# Designing a nanobody against an Actinomadura NTF2 family protein

The target was a nuclear transport factor 2 family protein from an unclassified Actinomadura.

Target sequence: MTSPVLTDQNRLLVLEAVSRFGASDIAGFTELLGEDFVSHNPRVAHDPATQSGRQAFADFLSGPGSAHLRDATVAAKHVLADDALVAVHTHVATPQGDLATVDLFRLDAGKIVEHWDVVQPVPEQVLHPHGMF

Starting nanobody, numbered sequentially along the chain: QVQLQESGGGLVQPGGSLRLSCIASGRTLDSLAFGWFRQVPGKERTFVSGIFGRGSITYYVNSVKGRFTISRDRAKNTVYLQMNSLKPEDTAVYYCAALDLKSFKTYWGQGTQVTVSS

Predicted starting complex, target first:
């Protein structure tokens, strides 16, 4: 059973986070993460013995492995939320090609504490008129 | 503490337009995320549109894209929802909500009725 008030709060928090990410406001995005934030993105290096998960993700977002995302245009297409998780379906347009992503965020006590993503390239040719968004 | 007051609702014919206003007091808009929600009697309140990233980024649910525009006026501490091409299914009580990102507290207005009569 979900809490409608908490669900609404989680939706707004994650849309703000995605918006800060899309505006290249890495510091502002990072403020919305819990200190022990965990990302399951396989490209994010993190040694928990030496740094927080929040700092590891901030380092990734500022580093060379994410450089293509800093020039991206980010548009949320669908948002699903309950009292613990928010899923955001996003069009990420980069100079190197477009991506269709789904990012899952787990919320706890007003912070984003856990993250998963699925990333699919938008191909040059889609075999139907519906597009990918 | 933040207080929100909606206005601009009313009765309108299908295809008509209304502009809703949400005046915030107690704090400036820069520290808050804003959303418009609507509720039909007997159903859950649903998200309609939001303005984020210090007012530069907007989001709309599919049912209102291209018809509704959210905006803000920092000088008046006000968020607007311009509603064009209104349909009977847009009939609802519209609520403005503000989320304080530091305290994780949400403030709600009292609501303003929008009625689109066919």
């Amino acid at each position: 059973m979900t809490s409608p008030v908490l669900t609404d709060q989680n939706r707004l928090l994650v849309l703000e986070a995605v918006s800060r990410f899309g505006a290249s406001d890495i510091a502002g995005f990072t403020e919305l993460l819990g200190e022990d934030f965990v990302s399951h993105n396989p490209r994010v290096a993190h040694d928990p013995a030496t740094q927080s998960g929040r700092q590891a993700f901030a380092d990734f977002l500022s580093g060379p492995g994410s450089a293509h995302l800093r020039d991206a245009t980010v548009a949320a297409k669908h948002v699903l939320a309950d009292d613990a998780l928010v899923a955001v379906h996003t069009h990420v347009a980069t100079p190197q090609g477009d991506l269709a992503t789904v990012d899952l965020f787990r919320l706890d006590a007003g912070k984003i504490v856990e993250h998963w993503d699925v990333v699919q390239p938008v191909p040059e040719q889609v075999l139907h008129p519906h597009g990918m968004f | 503490q933040v207080q929100l007051q909606e206005s601009g609702g009313g009765l309108v014919q299908p295809g008509g337009s209304l502009r809703l206003s949400c005046i915030a007091s107690g704090r400036t808009l820069d520290s808050l995320a804003f959303g418009w929600f609507r509720q039909v009697p007997g159903k859950e309140r649903t998200f309609v549109s939001g303005i984020f990233g210090r007012g530069s980024i907007t989001y709309y649910v599919n049912s209102v894209k291209g018809r509704f525009t959210i905006s803000r006026d920092r000088a008046k501490n006000t968020v607007y929802l311009q509603m064009n091409s209104l349909k009977p299914e847009d009939t609802a009580v519209y609520y403005c909500a503000a989320l304080d990102l530091k305290s994780f507290k949400t403030y709600w207005g009292q609501g303003t009725q929008v009625t689109v009569s066919s």

All structures and binding effects described here were predicted by computation, and none was measured.

Variant 1. The substitution I57N, in the binder's CDR2, ranked better than the starting design. Isoleucine and asparagine both rested against target Ser19, so the contacts did not explain the gain. Asn57 was carried forward into the parent sequence, the best design so far.

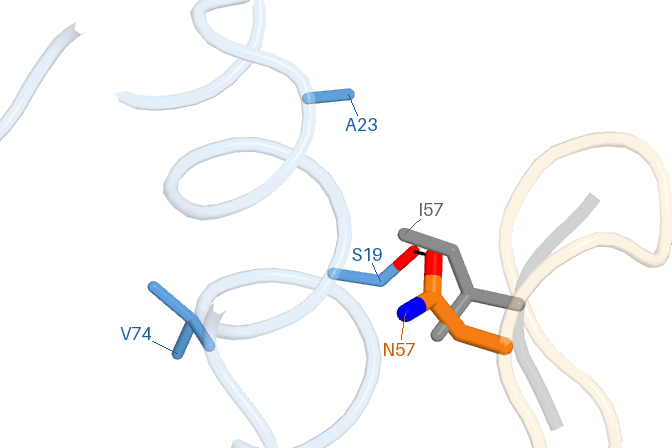
I57N beside target Ser19, Ala23 and Val74, with the old side chain gray, the new one orange and target residues blue. Here and below, any dashes link polar atoms that lie close in one sampled model; the text goes by what most predictions agree on, which may be fewer bonds.

Variant 2. F52Y/G53A/L101I/K105N, spanning CDR2 and CDR3, was predicted to be very harmful. In the parent, Phe52 lay against target Leu12, Leu15 and Glu16, and the Gly53 backbone hydrogen-bonded to Glu16. Binder Leu101 touched target Leu13 and Glu16, while Lys105 only grazed Gln9. The variant could not be placed reliably. An added hydroxyl or methyl may have crowded CDR2, but no substitution could be singled out.

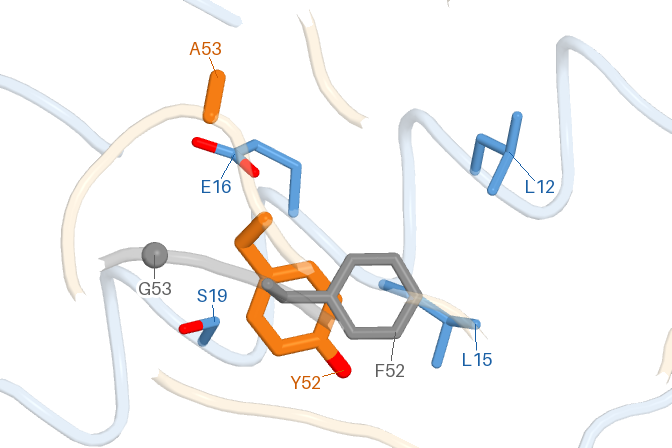
F52Y and G53A with target Leu12, Leu15, Glu16 and Ser19.

Variant 3. Y59F/L99R was computed to be strongly unfavorable. Tyr59 in CDR2 had covered target Leu15 and Ala76 through Val79, hydrogen-bonding to the Val79 backbone, and Leu99 in CDR3 had sat on target Leu12 and Leu13. No dependable binding geometry emerged. Phenylalanine lacks tyrosine's hydroxyl and arginine brings charge to a greasy patch, so either could have been responsible.

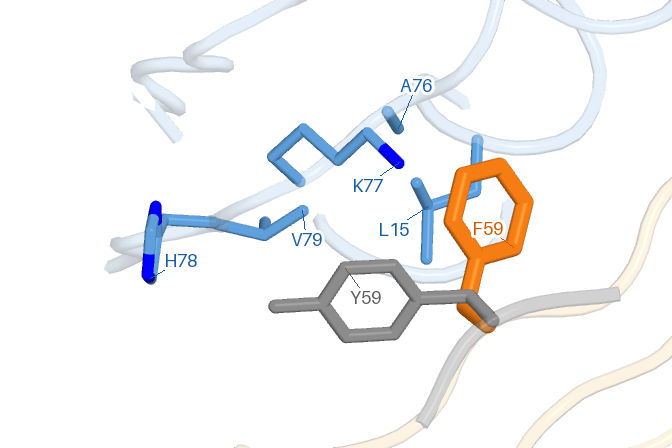
Y59F laid onto the parent's pose, with target Leu15 and Ala76 through Val79.

Variant 4. F52D/L101V was expected to reduce affinity sharply. Asp52 hydrogen-bonded to target Ser19 but gave up the ring's contacts with Leu12, Leu15 and Glu16, and the binder's framework residues Phe37 and Phe47 each lost a leucine contact. A new salt bridge from binder Arg54 to target Asp25 did not compensate. Since Val101 kept the contacts of Leu101, the missing ring seemed the likelier cause.

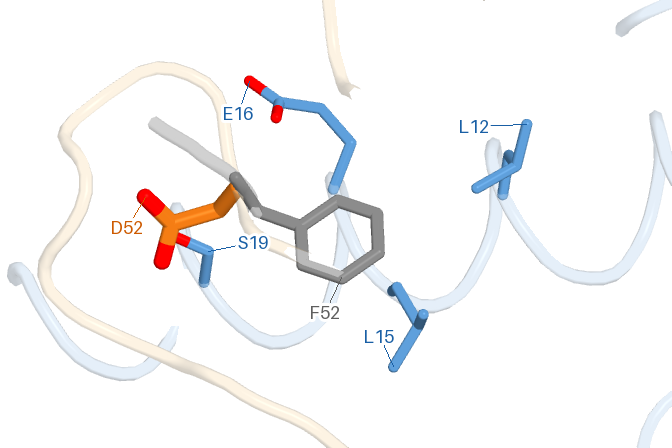
F52D with target Leu12, Leu15, Glu16 and Ser19.

Variant 5. F34W/Y59L/L101W/F104Y ranked far worse. Phe34 in CDR1 had only brushed target Leu12, whereas Phe104 in CDR3 had nestled among target Leu6, Gln9, Leu13 and Gly110. Enlarging three side chains while removing the Tyr59 hydroxyl may have spoiled the fit, although the modelled complex was too uncertain to show how.

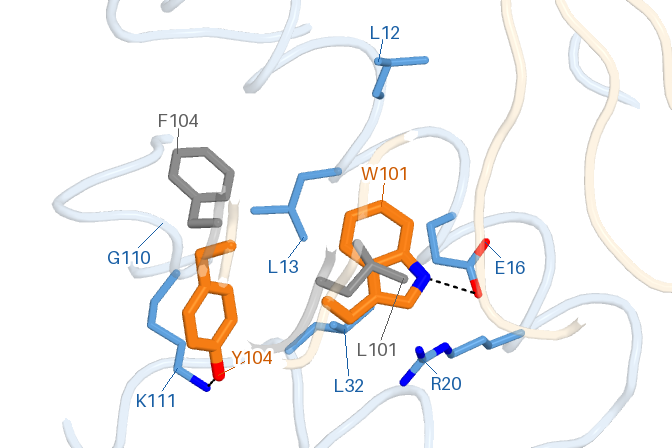
F104Y and L101W with target residues including Leu13, Glu16 and Gly110.

Variant 6. The CDR3 pair F104T/T106Y was predicted to be very harmful. The small, polar Thr104 kept just a faint contact with target Gly110, losing the ring's packing and a backbone hydrogen bond to Gln9. Binder Thr106 had also bonded to Gln9; Tyr106 bonded to that residue's backbone and reached target Leu12, which binder Leu99 no longer touched. The bulky tyrosine may have displaced a useful neighbor.

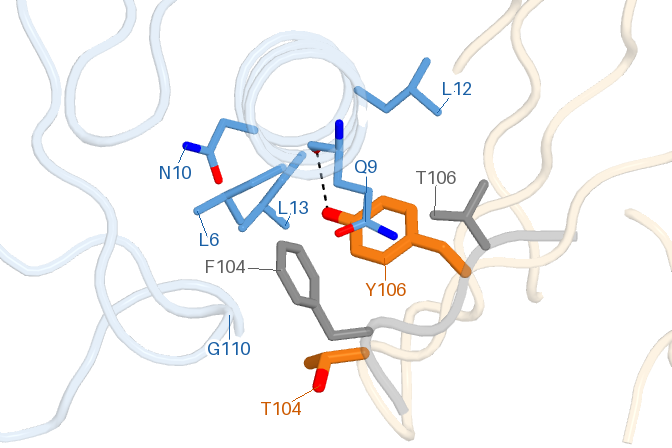
F104T and T106Y with target Leu6, Gln9, Leu12, Leu13 and Gly110.

Variant 7. A33M/F52Y/G53S/Y59K was computed to be highly unfavorable. Ala33 in CDR1 had been barely within reach of target Leu12 and Glu16, both partners of binder Phe52. The variant had no trustworthy pose to inspect. Extra bulk against this helix was one plausible cause, and exchanging the broad Tyr59 ring for a charged, flexible lysine was another.

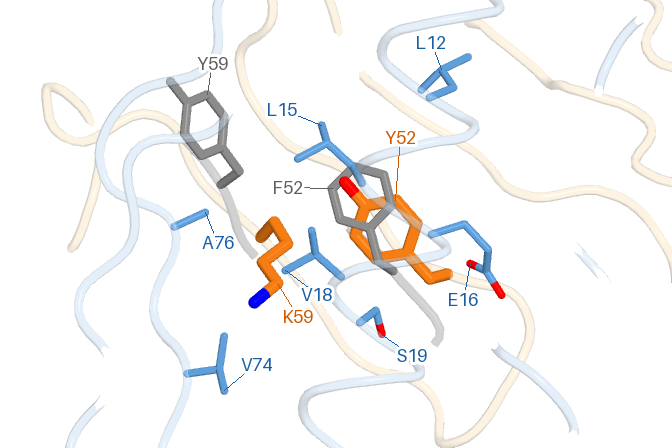
Y59K and F52Y with target residues including Leu12, Leu15, Glu16 and Ala76.

Variant 8. L99Q alone ranked far worse. Leucine had met target Leu12 and Leu13, and with glutamine the nanobody no longer settled into a credible position. The two side chains are similar in size, which suggested that this patch needed a hydrophobic partner and tolerated a polar amide poorly.

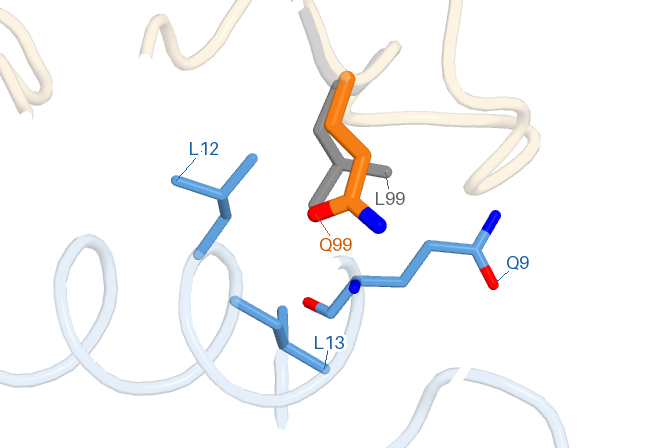
L99Q laid onto the parent's pose, with target Gln9, Leu12 and Leu13.

Variant 9. L29I/N57F was expected to enhance affinity. Where Asn57 had touched only target Ser19, Phe57 spread across Val18, Ser19, Val74 and Ala76, bridging helix and strand. The binder's Gly53 backbone also gained a hydrogen bond to Ser19. Position 29 in CDR1 made no lasting contact in either form, so the added nonpolar packing was the likelier explanation, though it was not tested alone. Both substitutions joined the parent sequence.

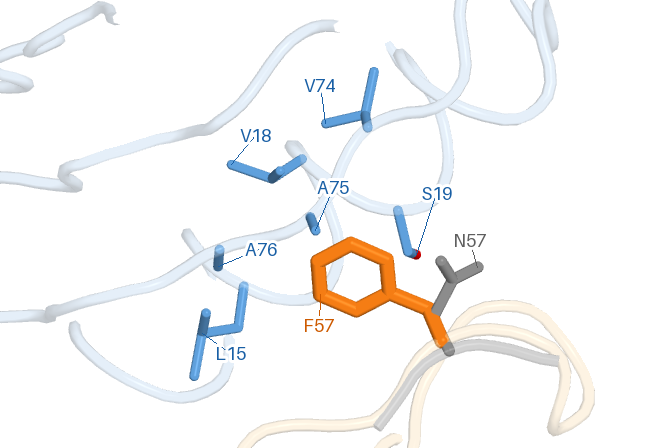
N57F with target residues including Val18, Ser19, Val74 and Ala76.

Variant 10. For F52A/L99Q, the computed effect was strongly unfavorable. Ala52 still touched target Glu16 but could not reach Leu12 or Leu15, and Gln99 exchanged packing against target Leu13 for hydrogen bonds to the Gln9 and Leu13 backbones. Binder Arg54 gained backbone hydrogen bonds but approached the like-charged target Arg20. The new polar contacts apparently could not replace hydrophobic ones.

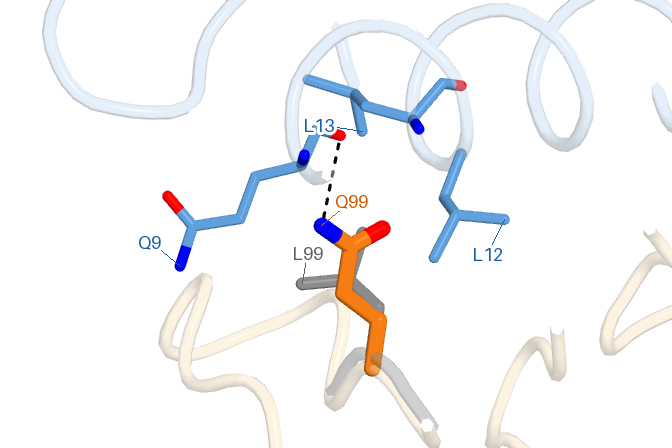
L99Q with target Gln9, Leu12 and Leu13.

Variant 11. F57L was predicted to be harmless, ranking about level with the parent sequence. Leu57 held on to target Val18 and Ser19 but let go of Val74 and Ala76, while binder Ser56 gained a hydrogen bond to Ser19. Either the strand contacts mattered little or the new bond offset their loss. The parent kept Phe57.

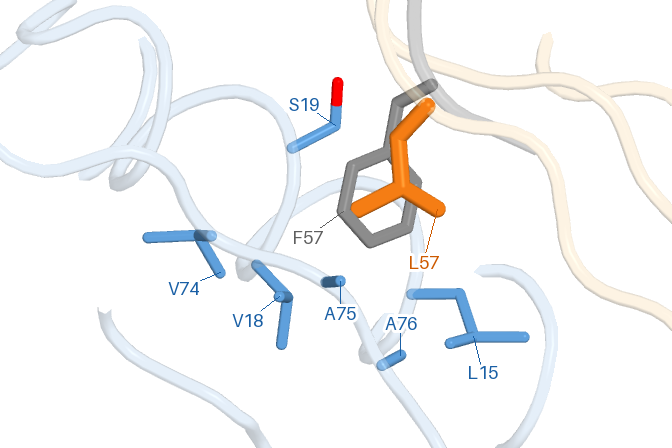
F57L with target residues including Val18, Ser19, Val74 and Ala76.

Variant 12. A large reduction in affinity was expected from G53V/Y59L/L101N/F104S. Val53 kept the backbone bond to target Glu16 but lost the one to Ser19. Leu59 preserved much of tyrosine's packing without its hydrogen bond to target Val79. In CDR3, Asn101 and Ser104 both withdrew from target Leu13, although the serine bonded to the Gly110 backbone. The cost could not be divided among these losses.

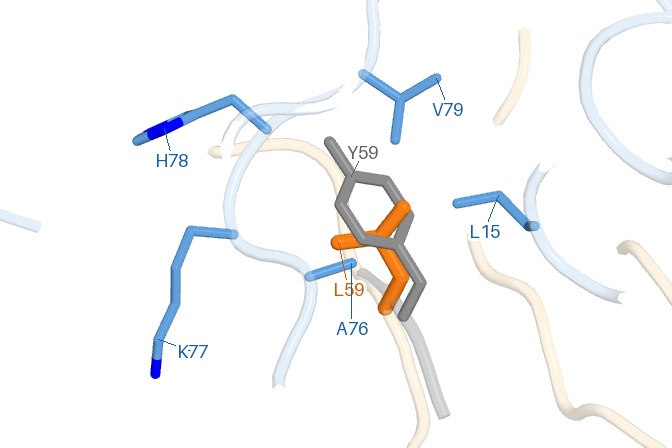
Y59L with target Leu15 and Ala76 through Val79.

Variant 13. Y59R on its own was predicted to be very harmful. Arginine still touched target Leu15 and found a hydrogen bond to the Lys77 backbone, but it lost the packing along Ala76 through Val79 and the bond to Val79. Binder Phe57 also came away from target Val74 and Ala76. A slender, charged chain seemed a poor stand-in for a flat ring on this strand.

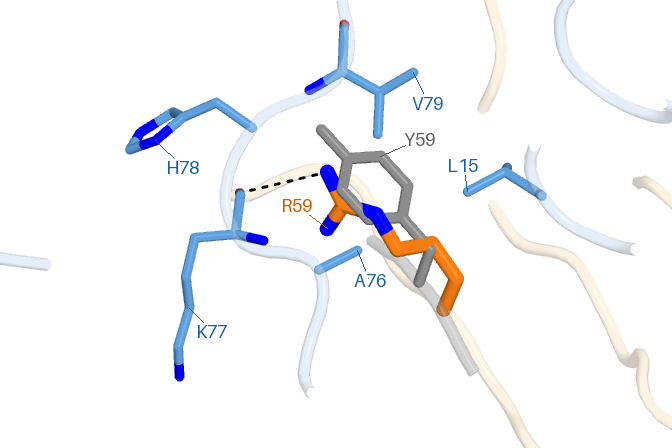
Y59R with target Leu15 and Ala76 through Val79.

Variant 14. T28S/L32F/F104V/T106L ranked better. Neither CDR1 position, 28 or 32, touched the target consistently before or after. Val104 retained only target Gly110 from phenylalanine's contacts, while Leu106 traded a hydrogen bond to target Gln9 for packing against Asp8 and Gln9. In the framework, Phe47 gained target Leu12 and Trp108 gained Asp8, although Phe57 lost target Val74 and Leu101 lost Leu13. The nanobody may have seated its framework more closely, but no single substitution could take the credit. All four entered the parent sequence.

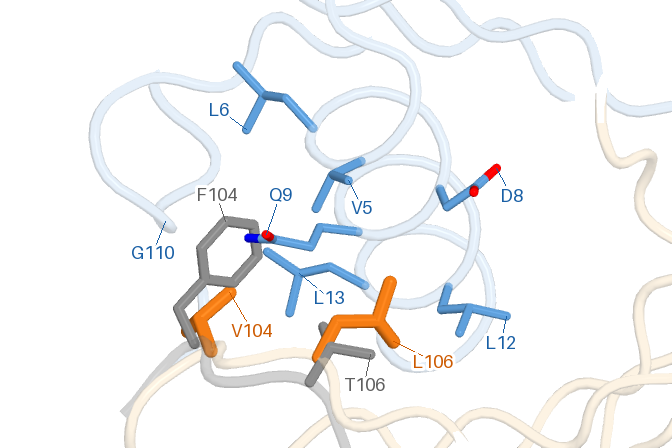
F104V and T106L with target residues including Leu6, Asp8, Gln9 and Gly110.

Variant 15. F52N/G53S/F57V/L101D was computed to be strongly unfavorable. Asn52 and Val57 touched only target Ser19, abandoning Leu12, Leu15, Glu16, Val18 and Ala76 between them. Ser53 added a hydrogen bond to target Glu16, and Asp101 formed a salt bridge with target Arg20. These gains probably fell short because polar groups must shed water to pair up, whereas burying nonpolar surface is usually rewarding.

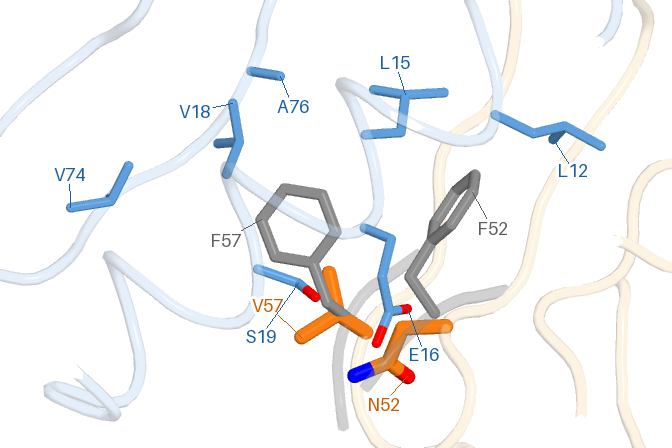
F52N and F57V with target residues including Leu12, Leu15, Val18 and Ser19.

Variant 16. F57H/Y59A ranked worse and was not kept. His57 retained only target Ser19, and the short Ala59 scarcely reached Leu15, giving up all of tyrosine's strand contacts. Binder Phe47 also lost target Leu12 and Leu15. Thinner packing across helix and strand probably accounted for the decline.

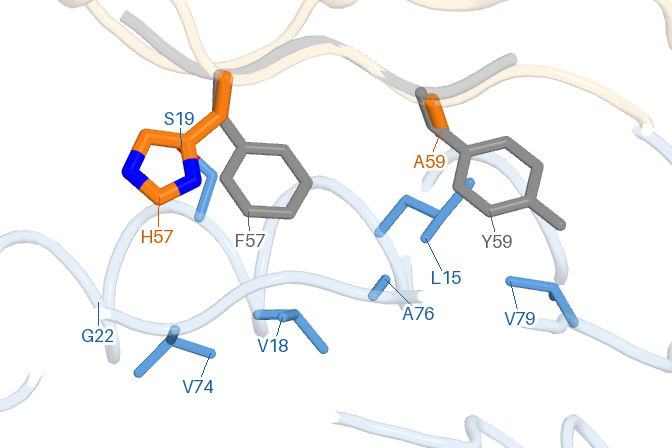
F57H and Y59A with target residues including Leu15, Val18, Ser19, Ala76 and Val79.

The best design overall was variant 14, which ranked far better than the start and differed from it by T28S/L29I/L32F/I57F/F104V/T106L.

Final sequence: QVQLQESGGGLVQPGGSLRLSCIASGRSIDSFAFGWFRQVPGKERTFVSGIFGRGSFTYYVNSVKGRFTISRDRAKNTVYLQMNSLKPEDTAVYYCAALDLKSVKLYWGQGTQVTVSS

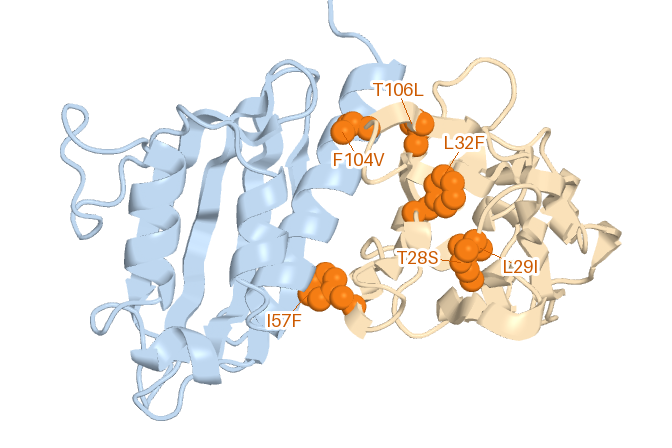
The whole final complex, with the target pale blue, the binder pale orange and side chains that differ from the start as orange spheres.

The predictions favored a binder that covered the target's hydrophobic helix face, Leu12, Leu13 and Leu15, and reached the neighboring strand. Single substitutions gave the clearest support to binder Leu99, a nonpolar partner for two of those leucines, and Tyr59, which combined broad packing with a hydrogen bond to the target's Val79 backbone. An aromatic Phe52, a tiny Gly53 and an aliphatic Leu101 also looked worth keeping, though they were only changed in combinations. Framework residues Phe37, Phe47, Asn62, Lys65 and Trp108 contributed to the confidently modelled final interface but were never varied.

At binder position 57, the predictions preferred a hydrophobic side chain that reached target Val18, with phenylalanine and leucine about equal. Valine at 104 and leucine at 106 were favored as part of a group, so a ring at 104 was not essential. The changes to avoid, by these predictions, were enlarging several interface residues at once and trading central hydrophobic packing for polar or charged groups, even when those offered a new hydrogen bond or salt bridge.